# Designing a nanobody against a CinA C-terminal domain-containing protein

The target is a CinA C-terminal domain-containing protein from Bacteroidales: MNSDILHPLCQAIQERMLSRGLTLSTAESCTGGGMAAALTSVDGSSGYFQGGLVAYQNELKERFLGVSEADILRYDVVSRPVAEQMVRGACALFHTHCAIASTGYTGQGNGPIPQGTVWIAWGTGTEVHSVCLRGNEGREANAARAVAAALRHFKLWLEEKDSQCVMP

The starting nanobody, numbered sequentially along its chain, is: QVQLVESGGALVQPGGSLRLSCAASGFKSTGIIIRWYRQAPGKEREWVAGMYTKKKFISYEDSVKGRFTISRDDARNTVYLQMNSLKPEDTAVYYCNVEGDRSYWGQGTQVTVSS

Modelled complex:
């Protein structure tokens, strides 16, 4: 994990979350807890970060986050619908305003979905955004890229919401 | 060495039936998720049906519901797709996919529905 890249992102997230009294959770699969580790590496993170789930198996996504079994069968576990449900599920499970989620194939692909494909998602229980990361740099690099991208997208989303003054 | 081999594809008239098989060899453990996909000429590969092996949860693409049935024979380590009331739009190469410790794919079997 490259803390030099992640630490400034997490500091910026923390400052905004604390100043607005907002709370955050994570729902991770292929990133293995890397988002939570990065967020909690900044002193004071307990003020906004409630917790995270590493839902590494499909059953845990279904059981704890309410991810649809039918959607996993239809779209694969590495898909936009699953990633977005993981955000909503984390918000509900941890009672947080926001969540960040990841699901992907960092080590081995699945047929039409090549290695390195990772869906990341962020938002609230009612507003969820997602992006698909593509390309394969190897298992460790694929996971590290996903952590950095997820945190960057979340930070930018928070900054956009500040300018609009619409966050609950 | 792990292999999946689809069979049972054929030319059939509209309204007919076929049963596709996907035989697994070299596996020591049962897959967790089993899926069938199909790919028509010039089209993207599309999901047809899927099943969780231990929960016995099954789901189908809307256009095949009531006509296709996915099933499994553990003793033979084989997955089936029973296809009834076949239509010309069901013409495609059909692929089986088994997700276990890794994801495995067969080479496909051709189904052609034509008068």
């Amino acid at each position: 994990m490259n803390s030099d890249i992640l630490h400034p992102l997490c500091q910026a997230i923390q400052e905004r979350m604390l100043s607005r009294g907002l709370t955050l959770s994570t729902a991770e699969s292929c990133t293995g807890g890397g988002m939570a580790a990065a967020l909690t590496s900044v002193d004071g993170s307990s003020g906004y970060f409630q917790g995270g789930l590493v839902a590494y198996q499909n059953e845990l996504k279904e059981r704890f986050l309410g991810v649809s079994e039918a959607d996993i069968l239809r779209y694969d576990v590495v898909s936009r619908p699953v990633a977005e449900q993981m955000v909503r599920g984390a918000c509900a499970l941890f009672h947080t305003h926001c969540a960040i989620a990841s699901t992907g194939y960092t080590g081995q692909g699945n047929g039409p979905i090549p290695q390195g494909t990772v869906w990341i998602a962020w938002g609230t229980g009612t507003e969820v955004h997602s992006v698909c990361l593509r390309g394969n740099e190897g298992r460790e690099a694929n996971a590290a890229r996903a952590v950095a991208a997820a945190l960057r997208h979340f930070k930018l989303w928070l900054e956009e919401k500040d300018s609009q003054c619409v966050m609950p | 060495q792990v292999q999946l081999v689809e069979s049972g594809g054929a030319l059939v008239q509209p309204g007919g039936s076929l049963r596709l098989s996907c035989a697994a060899s070299g596996f020591k453990s049962t897959g967790i998720i089993i899926r069938w996909y199909r790919q028509a000429p010039g089209k993207e590969r599309e999901w047809v049906a899927g099943m969780y092996t231990k929960k016995k949860f099954i789901s189908y693409e809307d256009s095949v519901k009531g006509r296709f049935t996915i099933s499994r024979d553990d003793a033979r380590n084989t997955v089936y797709l029973q296809m009834n009331s076949l239509k010309p739009e069901d013409t495609a190469v059909y692929y089986c996919n088994v997700e276990g410790d890794r994801s495995y794919w067969g080479q496909g079997t051709q189904v052609t529905v034509s008068s």

All structures and changes in binding here are computed predictions, and none has been checked by experiment.

1. We begin with F57Y + S103T, which is predicted to bind worse than the starting design, our reference. The binder's F57, in CDR2, rests against helical target residues E69, A70 and L73, while S103, in CDR3, hydrogen-bonds to the target's loop residue N110. The swaps add only a hydroxyl and a methyl, yet the mutant cannot be placed reliably on the target. Either could be responsible.

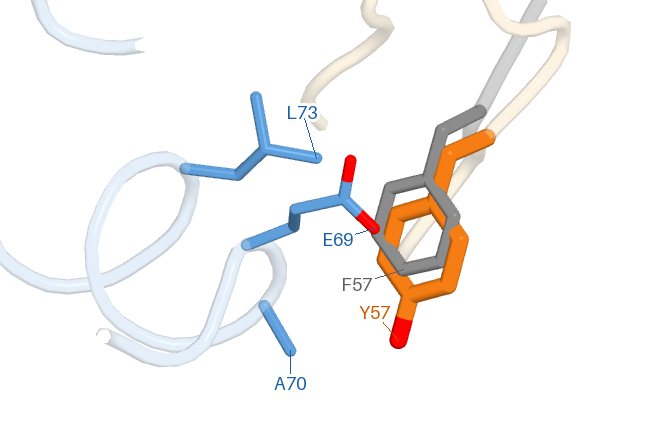
F57Y is shown with target residues E69, A70 and L73, with the old side chain gray, the new one orange and the target's residues blue. In every panel, a dashed line is a polar contact in that particular model; the text follows the consensus of the predictions, so the two can differ.

2. R35H + S59Y scores far below the reference. In CDR1, R35 hydrogen-bonds to the backbone of the target's I72 and L73, while S59 in CDR2 only brushes target A70 and L73. Histidine may be too short to replace arginine, or tyrosine too bulky for serine's place. With no dependable model of the complex, both remain guesses.

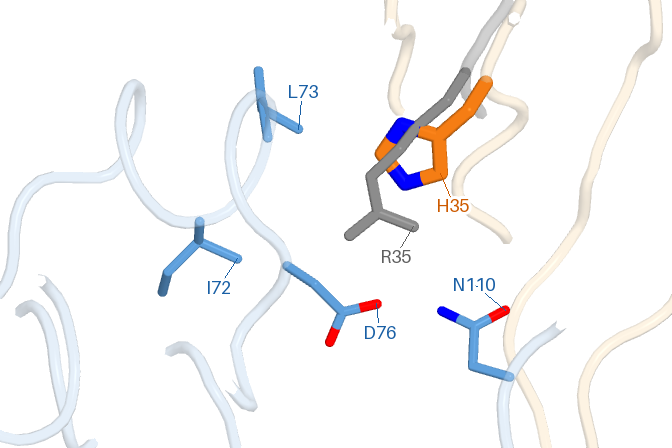
R35H, laid onto the earlier design's pose, is shown with target residues I72, L73, D76 and N110.

3. Next is S59R + N97K, predicted to bind far worse. In the reference, N97 of CDR3 hydrogen-bonds to the target's N110. Both swaps put long, positive side chains where small, neutral ones stood, and no convincing binding arrangement emerges. We cannot tell which matters more.

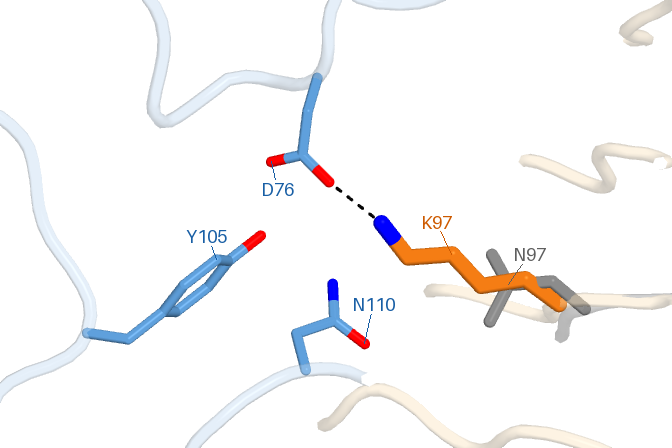
N97K is shown with target residues D76, Y105 and N110.

4. The swap R102->G is predicted to be harmful. This CDR3 arginine lies against Q108 in a target loop, and glycine hardly reaches that residue. The lost contact may contribute, as may the extra flexibility glycine gives the binder's loop.

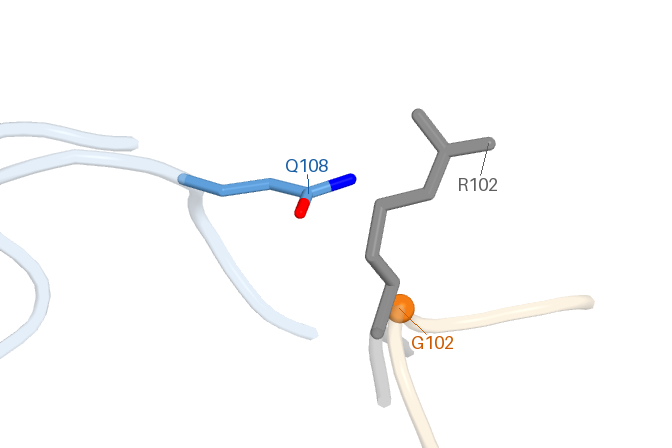
R102G is shown with target residue Q108.

5. With Y52->I, the mutant scores about level with the reference, which stays as it is. In CDR2, Y52 hydrogen-bonds to the target's E62 and leans on its E69 and L73. Isoleucine keeps the packing but loses the hydrogen bond, and the binder's I33 also slips off target L73. This suggests that the bond to E62 is dispensable.

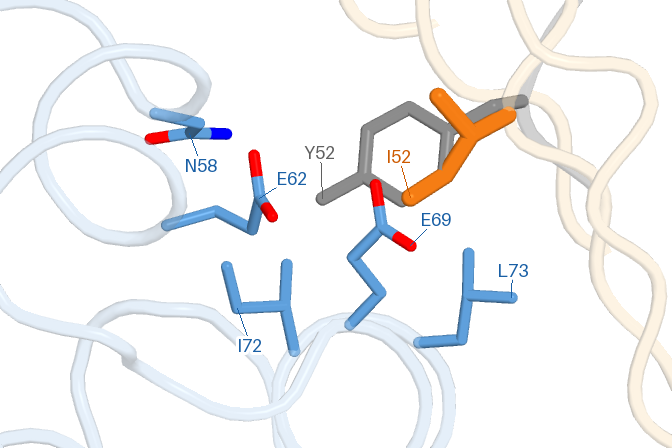
Y52I is shown with target residues N58, E62, E69, I72 and L73.

6. R102->P is predicted to be harmless, though it brings no gain and is not kept. Like glycine, proline makes little contact with the target's Q108. Here, however, the binder's R35 gains a salt bridge to target D76, and its E99 settles against target N110. Those contacts, or a stiffer loop, may compensate in a way glycine does not.

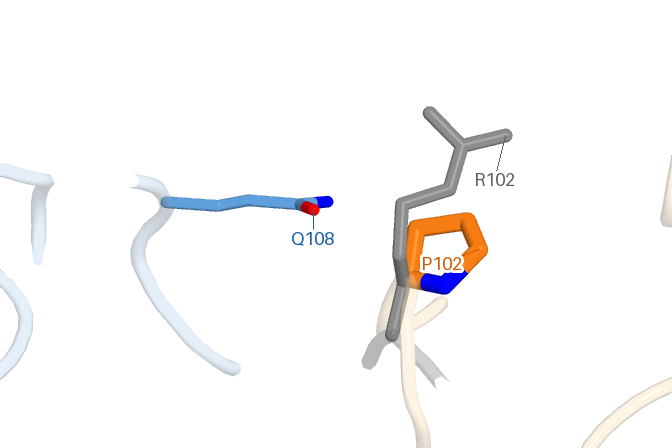
R102P is shown with target residue Q108.

7. G50L + Y52F lands far below the reference in predicted binding. G50 in CDR2 just grazes the target's L73, so a leucine there may crowd the interface. The other swap removes the hydroxyl that bonds to target E62. The complex is too uncertain to show new contacts, and this pair alone cannot separate the effects.

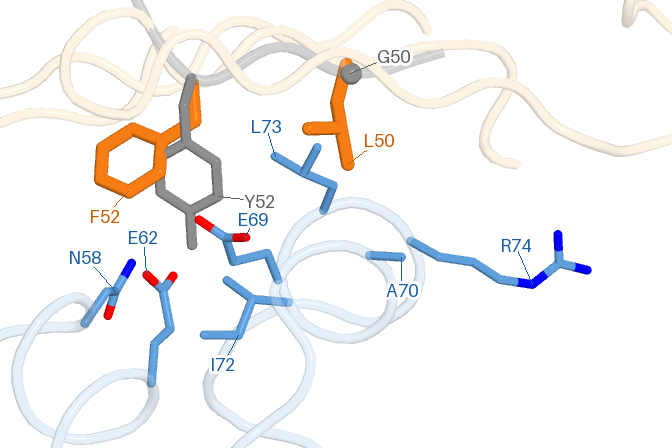
Y52F and G50L, laid onto the earlier design's pose, are shown with target residues N58, E62, E69, A70, I72, L73 and R74.

8. F57I + S103E is predicted to bind far worse. Isoleucine replaces the flat ring lying on the target's E69, A70 and L73, and glutamate puts a longer, charged side chain where serine bonds to target N110. Either could spoil the fit, but there is no trustworthy structure to consult. The starting design remains the reference.

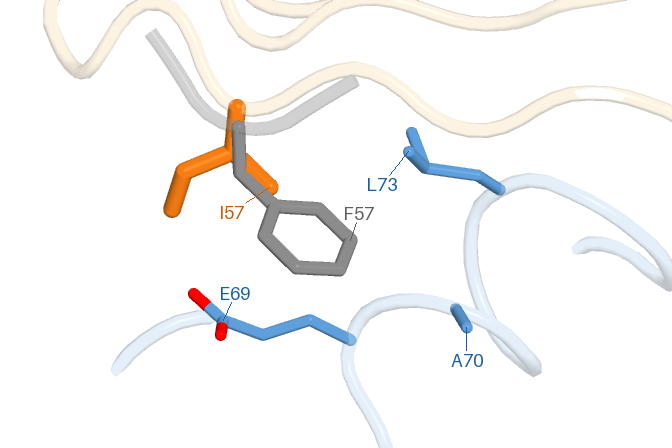
F57I, laid onto the earlier design's pose, is shown with target residues E69, A70 and L73.

9. Y52->F on its own is predicted to bind better, and it becomes the reference. The hydrogen bond to the target's E62 goes, but the ring now lies against target I72 as well as E69 and L73. A fully nonpolar ring seems to suit this greasy side of the helix. The result also points to G50L as the likely trouble in mutant 7.

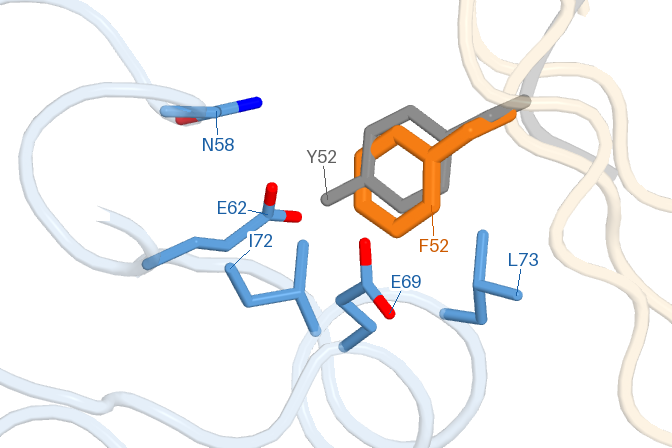
Y52F is shown with target residues N58, E62, E69, I72 and L73.

10. F52->N scores below the new reference. The small, polar asparagine loses the target's I72 and only skims its E69 and L73. Elsewhere, the binder's E99 gains a hydrogen bond and packing with target N110, and S103 bonds to the backbone of target G111. Apparently these do not repay the loss of the ring.

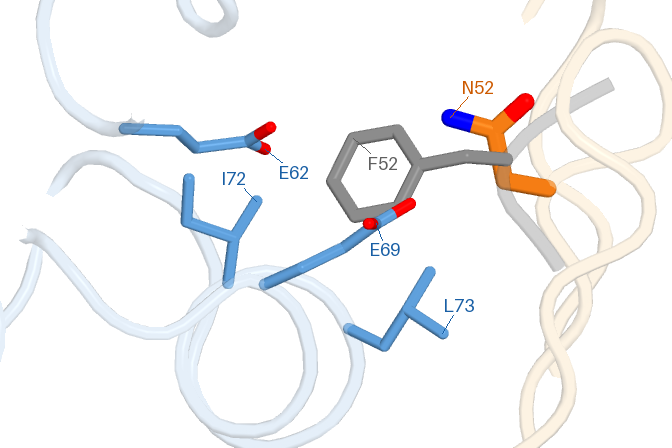
F52N is shown with target residues E62, E69, I72 and L73.

11. For F52->L, the prediction is worse binding. Leucine holds on to the target's E69 and L73 but, like isoleucine earlier, misses I72. A new salt bridge between the binder's K54 and target E59 does not close the gap. Being hydrophobic seems insufficient here, and the breadth of the ring probably matters too.

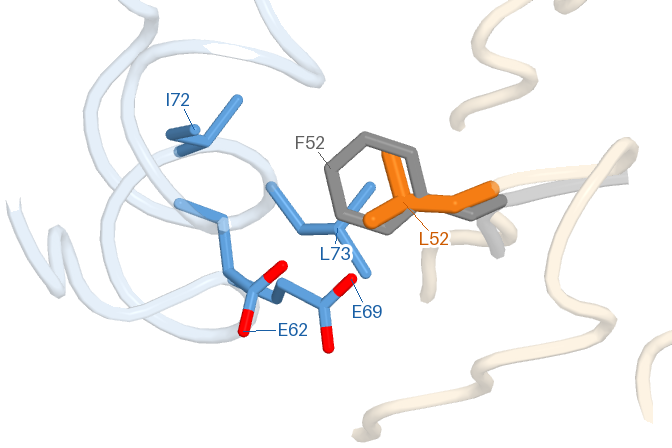
F52L is shown with target residues E62, E69, I72 and L73.

12. K55S + E99Q scores above the reference, and both swaps are carried forward. In CDR2, K55 forms salt bridges with the target's E62 and E69, which serine trades for a hydrogen bond to E69. In CDR3, E99 sits near the like charge of target D76, whereas neutral glutamine hydrogen-bonds to Y105 on a target strand. The binder's I33 also gains contact with target N58, and K54 packs and pairs with target E59. Relief of charge repulsion is a plausible explanation, but neither swap is tested alone.

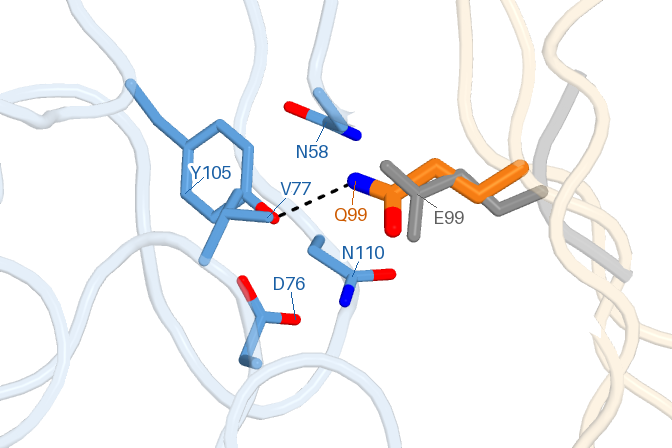
E99Q is shown with target residues N58, D76, V77, Y105 and N110.

13. K54S + R102L is predicted to be helpful, and this mutant takes over as the reference. Serine at CDR2 position 54 gives up the salt bridge to the target's E59. Leucine at 102 still rests on target Q108, without the hydrogen bond arginine makes in the outgoing reference. Meanwhile the backbone of the binder's S103 bonds to Q108, and its framework W105 shifts from target P112 to G111. CDR3 may sit better on the target loop, though the credit belongs to the pair.

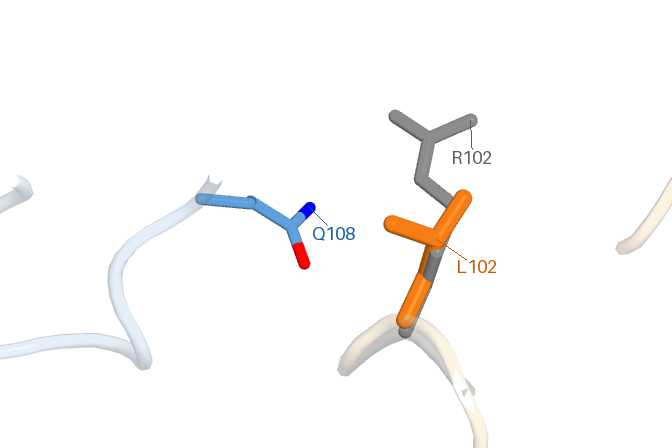
R102L is shown with target residue Q108.

14. The mutant S54A + S103L is predicted to bind worse. Alanine, like serine, scarcely meets the target's E59. Leucine at 103 keeps the backbone bond to target Q108 and packs against target Y105 and N110, but it cannot make serine's hydrogen bond to N110. That loss may outweigh the added packing, including the return of binder W105 to target P112, although S54A could also contribute.

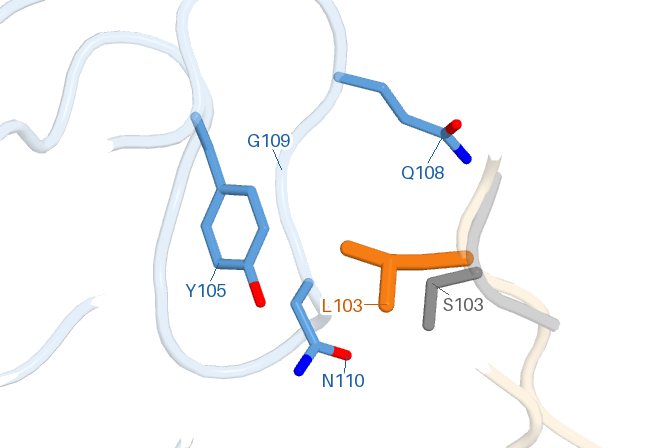
S103L is shown with target residues Y105, Q108, G109 and N110.

15. M51F + Q99Y scores far below the reference. CDR2 position 51 has only slight contact with the target's L73 either way. Tyrosine at 99 exchanges the hydrogen bond to target Y105 for packing against target N58, V77 and Y105, and the binder's F52 and W105 gain packing too. But the binder's R35 leaves the backbone of target I72 and L73 for a salt bridge with D76. Losing that anchor may be the cost, whichever swap causes it.

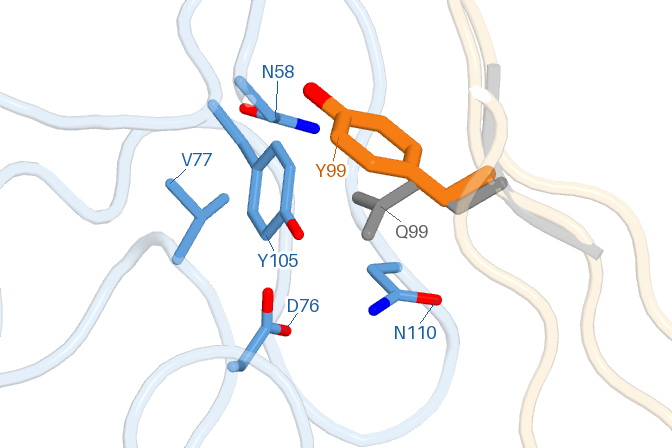
Q99Y is shown with target residues N58, D76, V77, Y105 and N110.

16. R35->V is predicted to be very harmful. Valine cannot make arginine's hydrogen bonds to the backbone of the target's I72 and L73, and it retains only a faint touch on L73. The binder's Q99 also loses its bond to target Y105. This single swap supports R35 as an anchor, probably because it is long enough to offer hydrogen-bond donors to carbonyls near the end of the target helix.

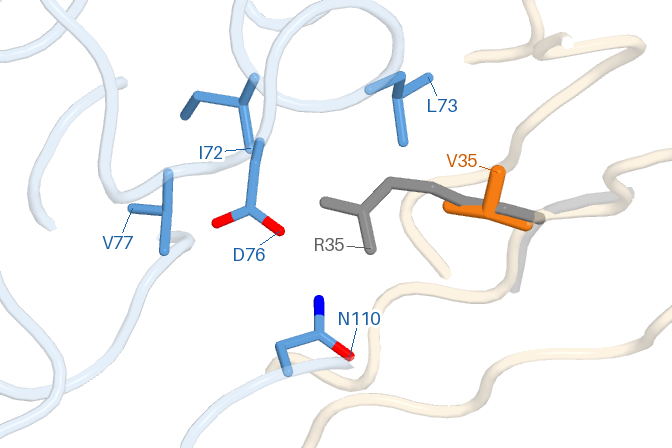
R35V is shown with target residues I72, L73, D76, V77 and N110.

17. With F52->H, binding is predicted to be far worse. The smaller, more polar ring loses the target's I72 and makes only marginal contact with E69 and L73. The binder's I33 moves from target N58 to L73, and its W105 regains target P112. In CDR3, N97 loses its bond to target N110, and S103 its backbone bond to target Q108. These wider losses may explain why histidine costs more than asparagine.

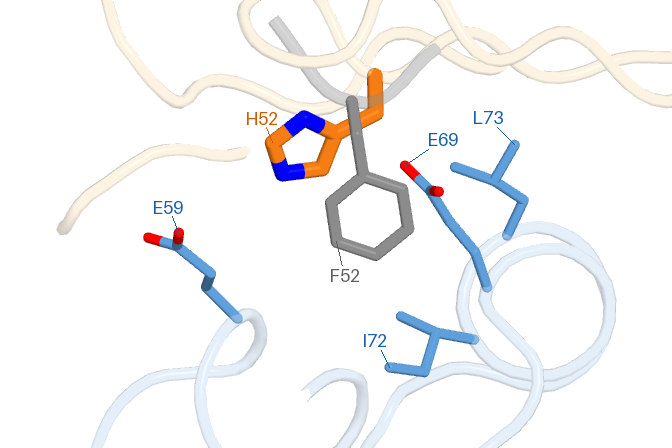
F52H is shown with target residues E59, E69, I72 and L73.

The best design overall is mutant 13, carrying Y52F + K54S + K55S + E99Q + R102L. It is predicted to bind far better than the starting design, and its interface is modelled with confidence.

Its sequence is: QVQLVESGGALVQPGGSLRLSCAASGFKSTGIIIRWYRQAPGKEREWVAGMFTSSKFISYEDSVKGRFTISRDDARNTVYLQMNSLKPEDTAVYYCNVQGDLSYWGQGTQVTVSS

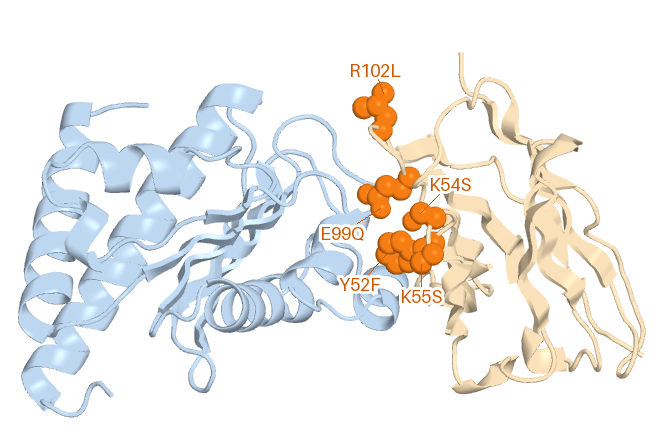
The final complex is shown with the target pale blue, the binder pale orange and the side chains that differ from the start as orange spheres.

So what does this target want from a binder? The predictions favor a grip on both the helix around its L73 and the loop around its N110. At the helix, they favor arginine at binder position 35, bonding to the backbone of target I72 and L73, and a large nonpolar ring at 52, where phenylalanine beats every alternative tried. The binder's F57 and framework W47 complete the cover over L73, although F57 is only changed in pairs and W47 is never tested.

At the loop, the favored design uses small polar side chains, N97 and S103, along with framework W105, to hydrogen-bond to target N110. It has leucine at 102 against target Q108, and neutral glutamine at 99, bonding to target Y105 with no charge to repel D76. Serines serve at 54 and 55, so lysine salt bridges to the target's glutamates appear unnecessary. These preferences rest on paired swaps and modelled contacts, so they are less certain.

The predictions argue against valine at 35, smaller or polar replacements for F52, and glycine at 102. More tentatively, they discourage added bulk at 50, 51, 59, 97, 99 and 103. Extra contacts elsewhere do not make up for losing the arginine's hold on the target backbone or the ring's fit against the helix in these models.